Target, thioredoxin from Thermus: MYVYRVLQAALLSLLALAWAQADFGRWYPYSEALALGERWGRMVVVYFHSPACPYCDQMNTFVLSDPRVEALLRERYVVASVNTYTPEGQALARRYRVPGTPTFVFLALRKGAWEEVGRIFGSRPRTEFLAELQKMCAKGGACE

Starting minibinder: MLTVYDLDGDKWEGRVLRFEIKEVRGKPVLYVVLRVRRSDGAERIARYMIQSEEMLRKVLAAL

Predicted structure:
């Protein structure tokens, strides 16, 4: 047995633990998320977050990592991850008039243009966030 | 051992894994990284910003 295979197994185990915490599929850069949303026929949820944001930490740890939330996000959405402490994130937060973090902006592709169908400002308990995901998916015409 | 409550009110018991320093707007910010466990066996890795001396003292007492 090669040392490389042992190291691979250890790395995969550590990645699996990290996935259980905050992995709801893959987060994408903004423009990539829009391209994938169009390609896959899914809504895009733009997640505005920042590094010094305790409510973002709560969302990441307990809500976005919940298996039911992860499954719904993976099946019906593409997640655009936007760090508001980057130049691009600041420009996007201004464009979407985001008041703070966390903020979730829900986009649906309609007649060749991405339209905002709703948003969530602030953190939510897991059960409320699930209900909001279902509501936004229905508003976008993608959750049936 | 630290007690953490999530937004749904569930109780998690946390053990300190490590501290992390992140640079935010050119200034260092201290985080504690916990492994947290709920009574049903669910586990998460939680990162909390250390926001006060009081919080830091609690975390250090739980080492």
């Amino acid at each position: 047995m090669y040392v490389y295979r042992v190291l691979q197994a250890a790395l995969l185990s550590l990645l699996a633990l990290a996935w259980a915490q905050a992995d709801f599929g893959r987060w994408y850069p903004y423009s990539e998320a829009l391209a994938l949303g169009e390609r896959w026929g899914r809504m895009v949820v733009v997640y505005f977050h920042s590094p010094a944001c305790p409510y973002c930490d709560q969302m990441n740890t307990f809500v976005l990592s919940d298996p039911r939330v992860e499954a719904l996000l993976r099946e019906r959405y593409v997640v655009a991850s936007v760090n508001t402490y980057t130049p691009e994130g600041q420009a996007l937060a201004r464009r979407y008039r985001v008041p703070g973090t966390p903020t979730f902006v829900f986009l649906a592709l309609r007649k060749g243009a991405w339209e905002e169908v709703g948003r969530i400002f602030g953190s939510r308990p897991r059960t409320e966030f699930l209900a909001e995901l279902q509501k936004m998916c229905a508003k976008g015409g993608a959750c049936e | 051992m630290l007690t953490v409550y999530d937004l749904d009110g569930d109780k998690w018991e946390g053990r300190v894994l490590r501290f992390e320093i992140k640079e935010v707007r050119g200034k260092p910010v201290l985080y504690v990284v916990l492994r947290v466990r709920r009574s049903d066996g669910a586990e998460r890795i939680a990162r909390y910003m250390i926001q006060s001396e009081e919080m830091l003292r609690k975390v250090l007492a739980a080492l």

The site ran from target Pro51, Ala52 and Tyr85, across a helical stretch bearing Asp57, Gln58, Thr61 and Phe62, to Pro125 and Arg126. The binder met it with four strands and their loops. All structures and outcomes were computed by a predictive model, and none was measured. Each design was an edited copy of the best binder so far, called the parent.

## Design 1

Binder Met49, which lay against target Ala52 and Pro54, was changed to Tyr. The variant was predicted to bind far more tightly and became the parent. Tyr49 kept both contacts and added a backbone hydrogen bond to target Asp57, while binder Arg44 gained a salt bridge to target Asp66. The rigid ring may have seated the fourth strand better.

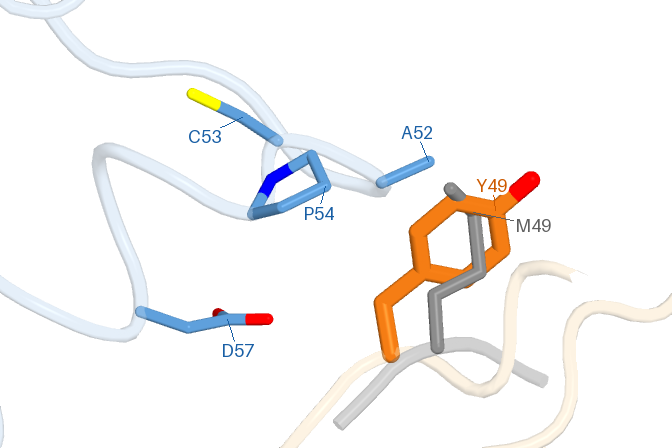
Met49 to Tyr, with the old side chain gray, the new one orange, and target Ala52, Cys53, Pro54 and Asp57 blue. The close-ups each come from a single predicted structure, whose polar contacts are dashed; only those that persist from model to model count as bonds in the text.

## Design 2

Trp12 to Glu was paired with Arg44 to Met. Trp12 had touched target Phe62, and Arg44 target Ser65 and Asp66. The predicted change in binding was a large decrease, and no reliable complex emerged. Losing an aromatic contact, a salt bridge or both could have been responsible.

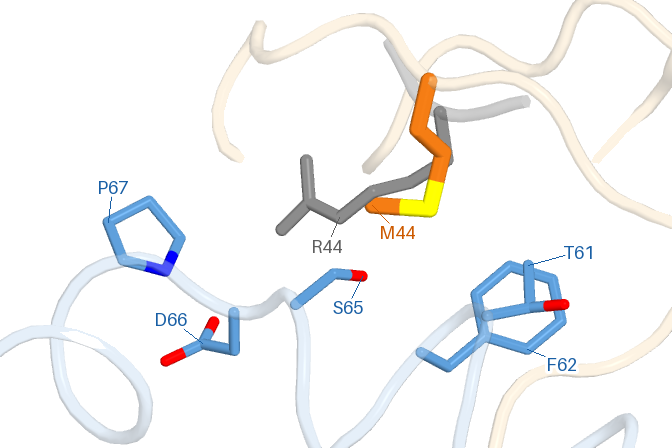
Arg44 to Met, overlaid on the parent's pose, with target Thr61, Phe62, Ser65 and Asp66.

## Design 3

Arg47 to Val altered a residue that only grazed target Asp57 and Thr61. Calculations indicated that the edit was about neutral toward complex formation, and the parent was retained. Val47 was equally peripheral. Binder Arg44 lost its salt bridge to target Asp66, suggesting that this pairing contributed little.

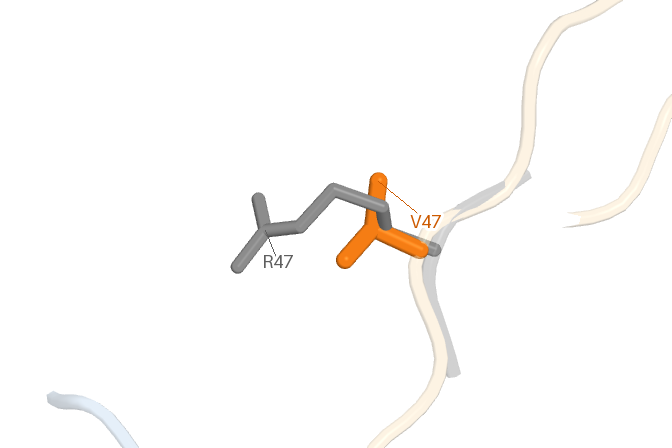
Arg47 to Val, with no target residue near enough to draw.

## Design 4

Asp6 to Asn removed a charge from a first-strand residue resting on target Phe62. The prediction was a heavy loss for binding, with no dependable placement on the target. Because the two side chains are similar in size, the charge probably mattered, although the Phe62 contact did not explain why.

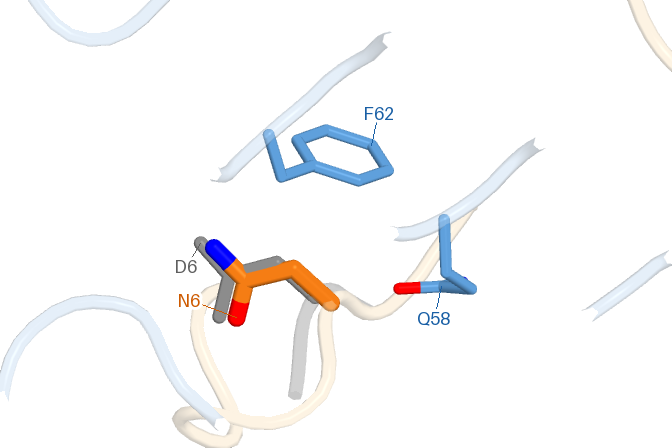
Asp6 to Asn, with target Gln58 and Phe62.

## Design 5

Asp8 to Tyr, Ile45 to Phe and Tyr48 to Asn were combined. Asp8 had hydrogen-bonded to target Arg126 and Thr127, Ile45 had brushed target Thr61, and Tyr48 had leaned on target Asp57. Affinity was expected to fall sharply, and the complex could not be modelled with confidence. A bulky ring may have fitted poorly where a small carboxylate met the target backbone, but the edits were not separated.

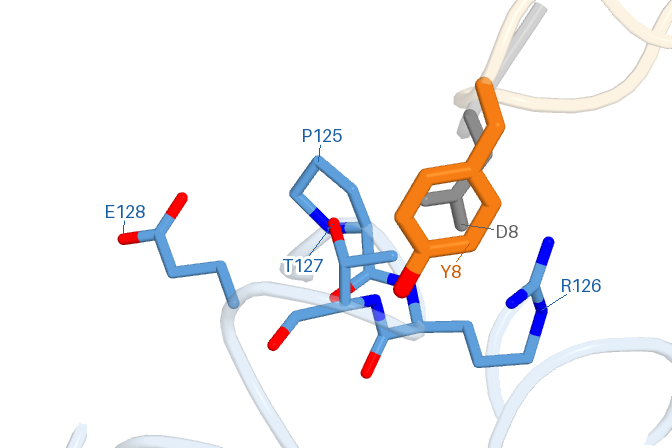
Asp8 to Tyr, overlaid on the parent's pose, with target Pro125, Arg126 and Thr127.

## Design 6

The edits were Val24 to Gln, Tyr31 to Phe and Arg44 to Lys. On the target, Val24 had touched Pro51 and Tyr85, Tyr31 had hydrogen-bonded to the Ala52 backbone, and Arg44 had engaged Ser65 and Asp66. Together they severely compromised predicted affinity. Gln24 kept its neighbors, Phe31 lost the hydrogen bond, and Lys44 bonded to target Ser65 without the salt bridge. Any of the three could have contributed.

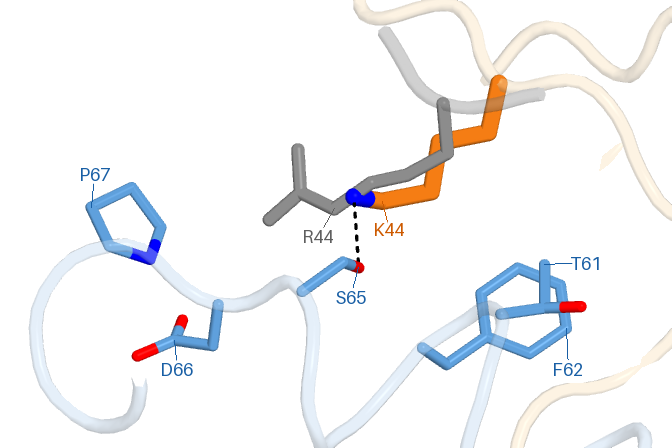
Arg44 to Lys, with target Thr61, Phe62, Ser65 and Asp66.

## Design 7

Tyr31 to Phe alone removed the hydroxyl that bonded to the backbone of target Ala52. This variant was predicted to bind far less tightly than the parent. Phe31 rested on target Pro51, and binder Arg44 lost its salt bridge. Position 31 appeared to need a hydrogen-bonding group, which could also account for the previous result.

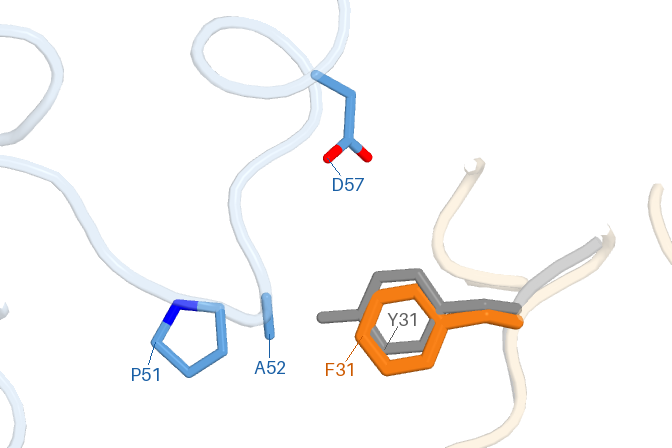
Tyr31 to Phe, with target Pro51, Ala52 and Asp57.

## Design 8

Trp12 to Phe placed a smaller aromatic residue where the indole had met target Phe62. The computed effect on binding was a steep decrease, and the binder had no trustworthy position. Aromatic character alone seemed insufficient; the broader surface of tryptophan was probably needed.

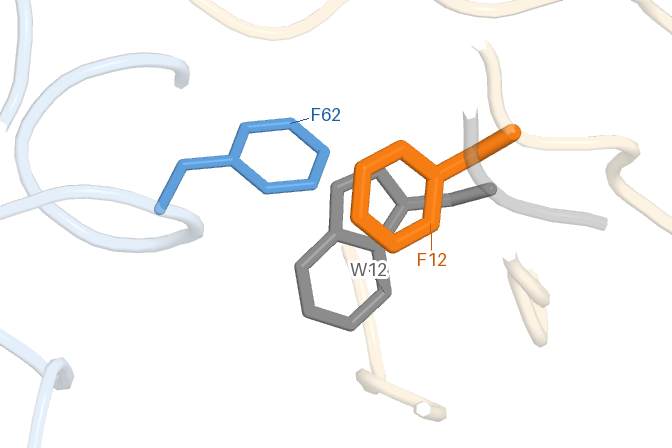
Trp12 to Phe, with target Phe62.

## Design 9

Leu7 to Asn accompanied Ala46 to Asp and Arg47 to Gln. Leu7 had nestled among target Gln58, Ser123, Arg124 and Pro125, Ala46 had touched target Thr61, and Arg47 had been marginal. Calculations indicated that the set strongly disfavored complex formation. The binder docked differently, with Asn7 at target His49, Ser50 and Asn60, and Asp46 near target Asp57. Loss of a hydrophobic anchor and repulsion between the acids were both plausible causes.

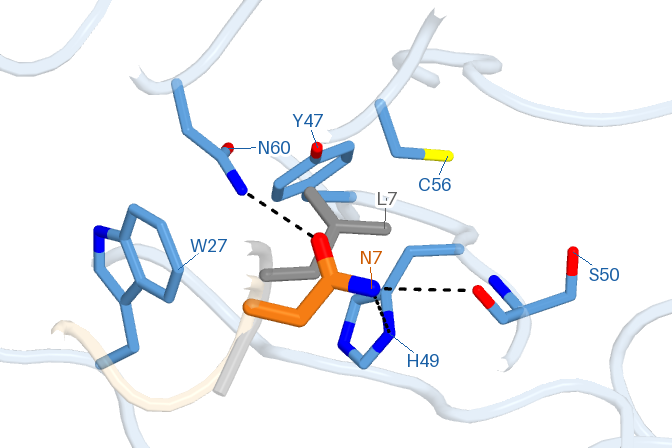
Leu7 to Asn, with the parent overlaid on the new pose beside target His49, Ser50 and Asn60.

## Design 10

Val29 to Phe enlarged a third-strand residue that scarcely reached target Ala52. It was a predicted gain for binding and was carried forward. Phe29 covered target Pro51, Ala52 and Tyr85, and binder Tyr31 gained a hydrogen bond to the backbone of target Pro51. The ring likely filled space over this largely nonpolar patch.

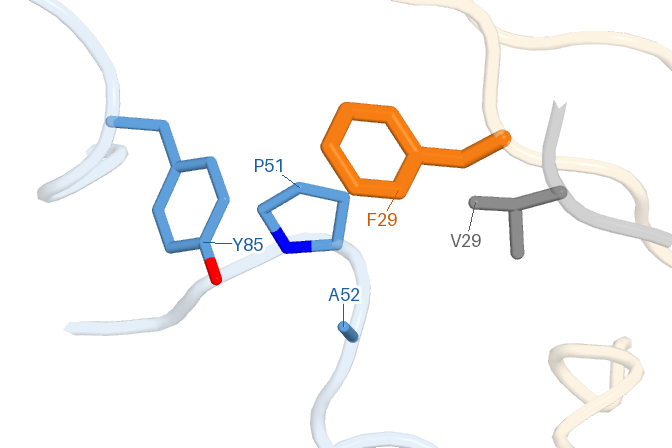
Val29 to Phe, with target Pro51, Ala52 and Tyr85.

## Design 11

Val36 to Met lengthened a side chain in contact with target Phe62. Affinity was expected to decrease, so the edit was dropped. Met36 still touched that ring, while binder Tyr48 lost a hydrogen bond to target Gln58 and other contacts were gained. These mixed changes gave no clear explanation, though compact valine may have fitted better.

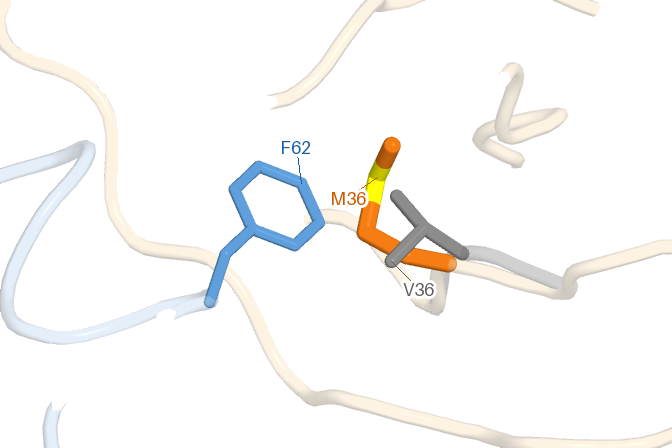
Val36 to Met, with target Phe62.

## Design 12

Asp8 to Ile was combined with Trp12 to Phe. Asp8 had held target Arg126 by a salt bridge and a bond to its backbone, and Trp12 had adjoined target Phe62. The pair greatly reduced modelled affinity and left the binding mode uncertain. Phe12 had already been damaging alone, so the cost of Ile8 could not be judged.

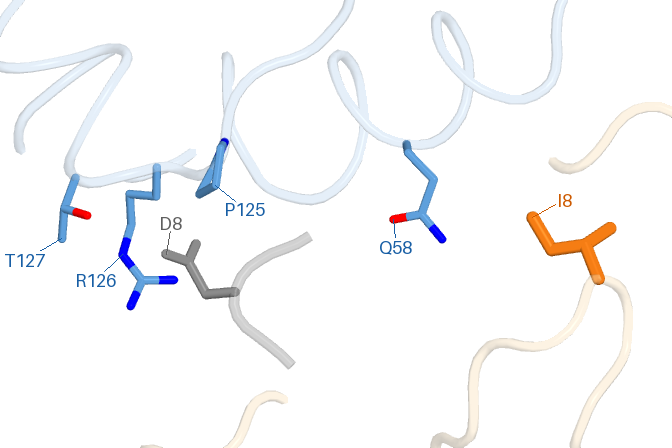
Asp8 to Ile, overlaid on the parent's pose, with target Gln58, Pro125, Arg126 and Thr127.

## Design 13

This design carried Asp6 to Glu, Tyr48 to Trp and Tyr49 to Leu. On the target, Asp6 had contacted Phe62, Tyr48 had met Asp57 and Gln58, and Tyr49 had met Ala52 and Asp57. Much weaker binding was predicted, with no reliable arrangement of the complex. Since charge was preserved, altered shape at one or more positions was the likelier cause.

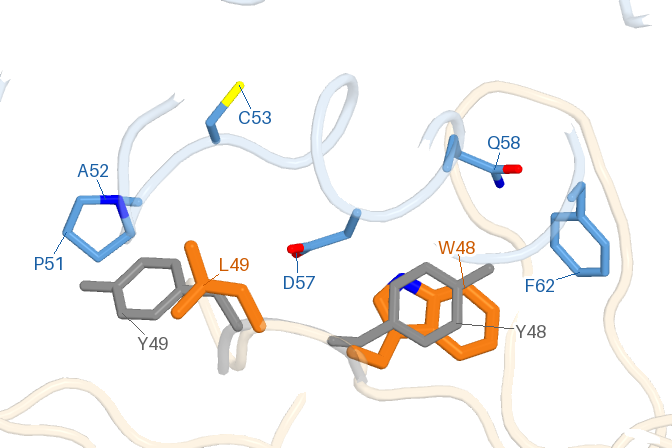
Tyr49 to Leu and Tyr48 to Trp, overlaid on the parent's pose, with target Ala52, Asp57 and Gln58.

## Design 14

Tyr5 to Pro, Arg25 to Asn and Ala46 to Met were made together. The Tyr5 backbone had bonded to target Gln58, Arg25 had touched target Pro87, and Ala46 target Thr61. The predicted change in binding was an increase, making this the parent. Pro5 kept the backbone bond, Asn25 made little contact, and Met46 reached both target Thr61 and Phe62. Added nonpolar contact or a stiffer first strand may have helped, but no edit was isolated.

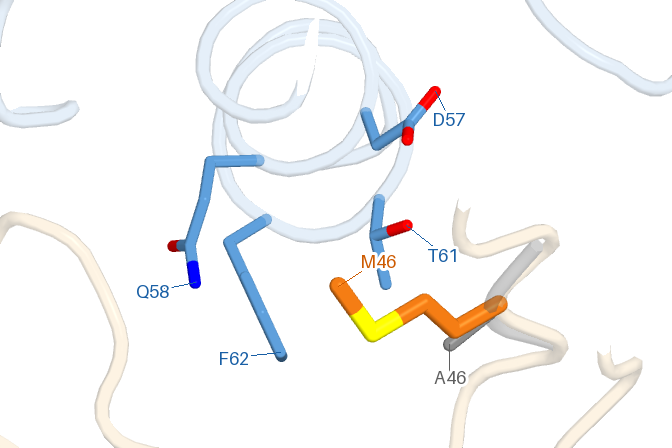
Ala46 to Met, with target Asp57, Gln58, Thr61 and Phe62.

## Design 15

The edits were Phe29 to Met, Val36 to Ala and Arg47 to His. Phe29 had spanned target Pro51, Ala52 and Tyr85, Val36 had met target Phe62, and Arg47 had lain at the margin. By calculation, complex formation was strongly disfavored. Met29 retained only target Ala52, and binder Tyr31 lost its hold on target Pro51, while Ala36 and His47 kept the earlier neighbors. Thinner packing over both nonpolar patches was a plausible reason.

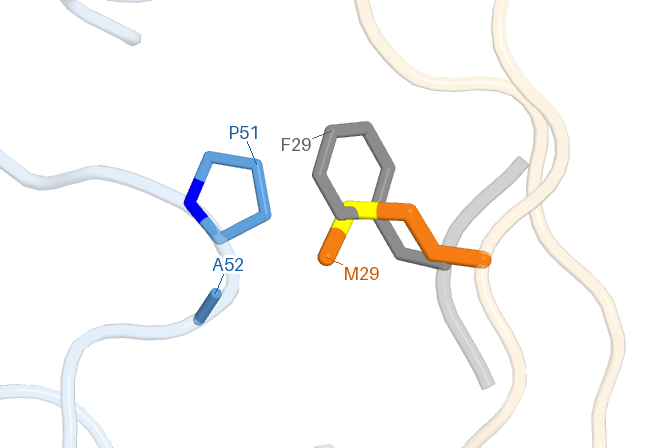
Phe29 to Met, with the parent overlaid on the new pose beside target Pro51 and Ala52.

## Design 16

Pro5 to Arg was paired with Leu7 to Val. Pro5 had bonded through its backbone to target Gln58, and Leu7 had contacted target Gln58, Met59, Ser123 and Arg124. The pair was a predicted loss for binding. Arg5 preserved the bond and Val7 added one, but Val7 no longer reached target Met59 or Ser123. Shorter reach, or the loss of proline's rigidity, may have been responsible.

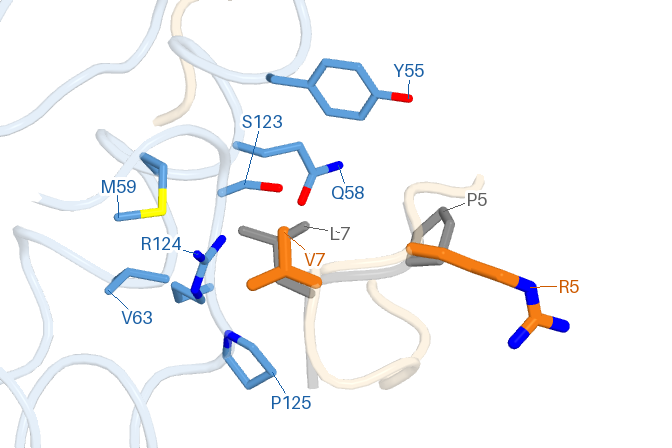
Leu7 to Val and Pro5 to Arg, with target Gln58, Met59, Ser123 and Arg124.

## Design 17

Asp6 to His accompanied Phe29 to Met. In this parent, Asp6 touched target Phe62 and formed a salt bridge with target Arg126, while Phe29 covered the patch around target Pro51. Affinity was expected to decline. Met29 kept its three neighbors, but His6 only skimmed target Gln58, and binder Asp8 lost part of its grip on target Arg126. Weaker pairing with that arginine was one possible cause, despite new hydrogen bonds elsewhere.

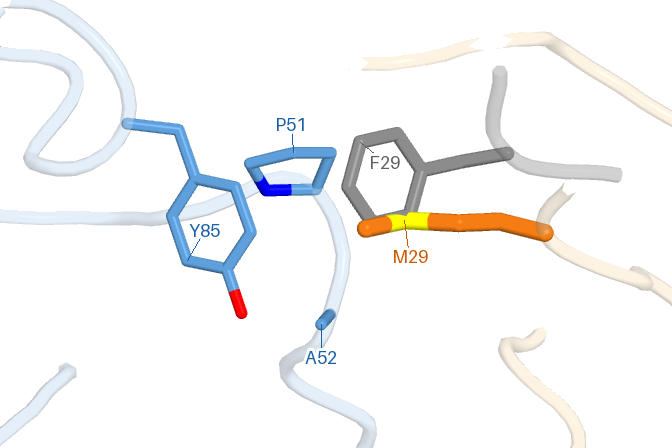
Phe29 to Met, with target Pro51, Ala52 and Tyr85.

## Design 18

Tyr31 to His was combined with Tyr48 to Met. Tyr31 had rested on target Pro51 and bonded to its backbone, and Tyr48 had touched target Pro54 and Asp57. The edits improved predicted affinity and were kept. His31 preserved both interactions, consistent with a need for a polar ring, whereas Met48 hardly reached the target. Binder Leu7 gained a backbone bond to target Gln58 and contact with target Pro125, suggesting a subtle reseating that could not be assigned to either edit.

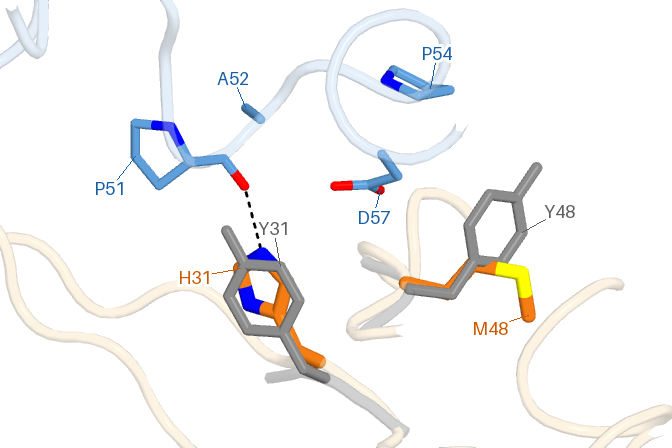
Tyr31 to His and Tyr48 to Met, with target Pro51, Ala52, Pro54 and Asp57.

## The resulting binder

Design 18 was the best overall, with a confidently modelled interface and far better predicted binding than the start. It carried Tyr5 to Pro, Arg25 to Asn, Val29 to Phe, Tyr31 to His, Ala46 to Met, Tyr48 to Met and Met49 to Tyr.

Final sequence: MLTVPDLDGDKWEGRVLRFEIKEVNGKPFLHVVLRVRRSDGAERIMRMYIQSEEMLRKVLAAL

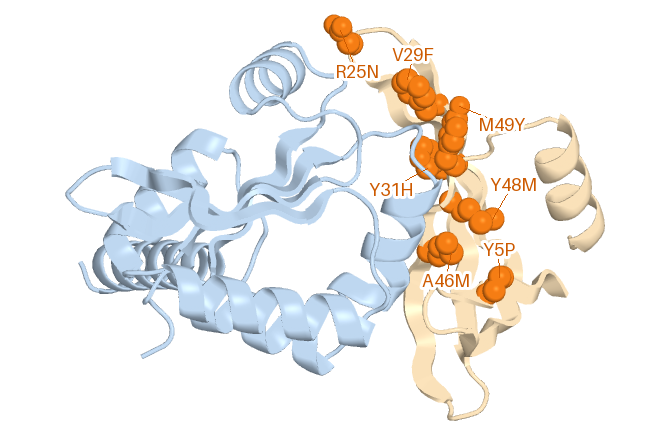
The final complex, with the target pale blue, the binder pale orange and side chains that differ from the start as orange spheres.

Around target Pro51, Ala52 and Tyr85, the predictions favored rings on the binder: Phe29, Tyr49 and a hydrogen-bonding His or Tyr at position 31. Around target Phe62, they favored a nonpolar cluster of large Trp12 and compact Val36, possibly aided by Met46. Near target Arg126, they favored aspartate at binder position 6 and, on evidence from combined edits only, Asp8 and the full length of Leu7.

The changes to avoid, by these predictions, were neutralizing Asp6, shrinking Trp12, lengthening Val36 and removing the polar group at position 31. An acid facing target Asp57 was also suspect. Binder position 47, at the rim, accepted valine with little predicted effect.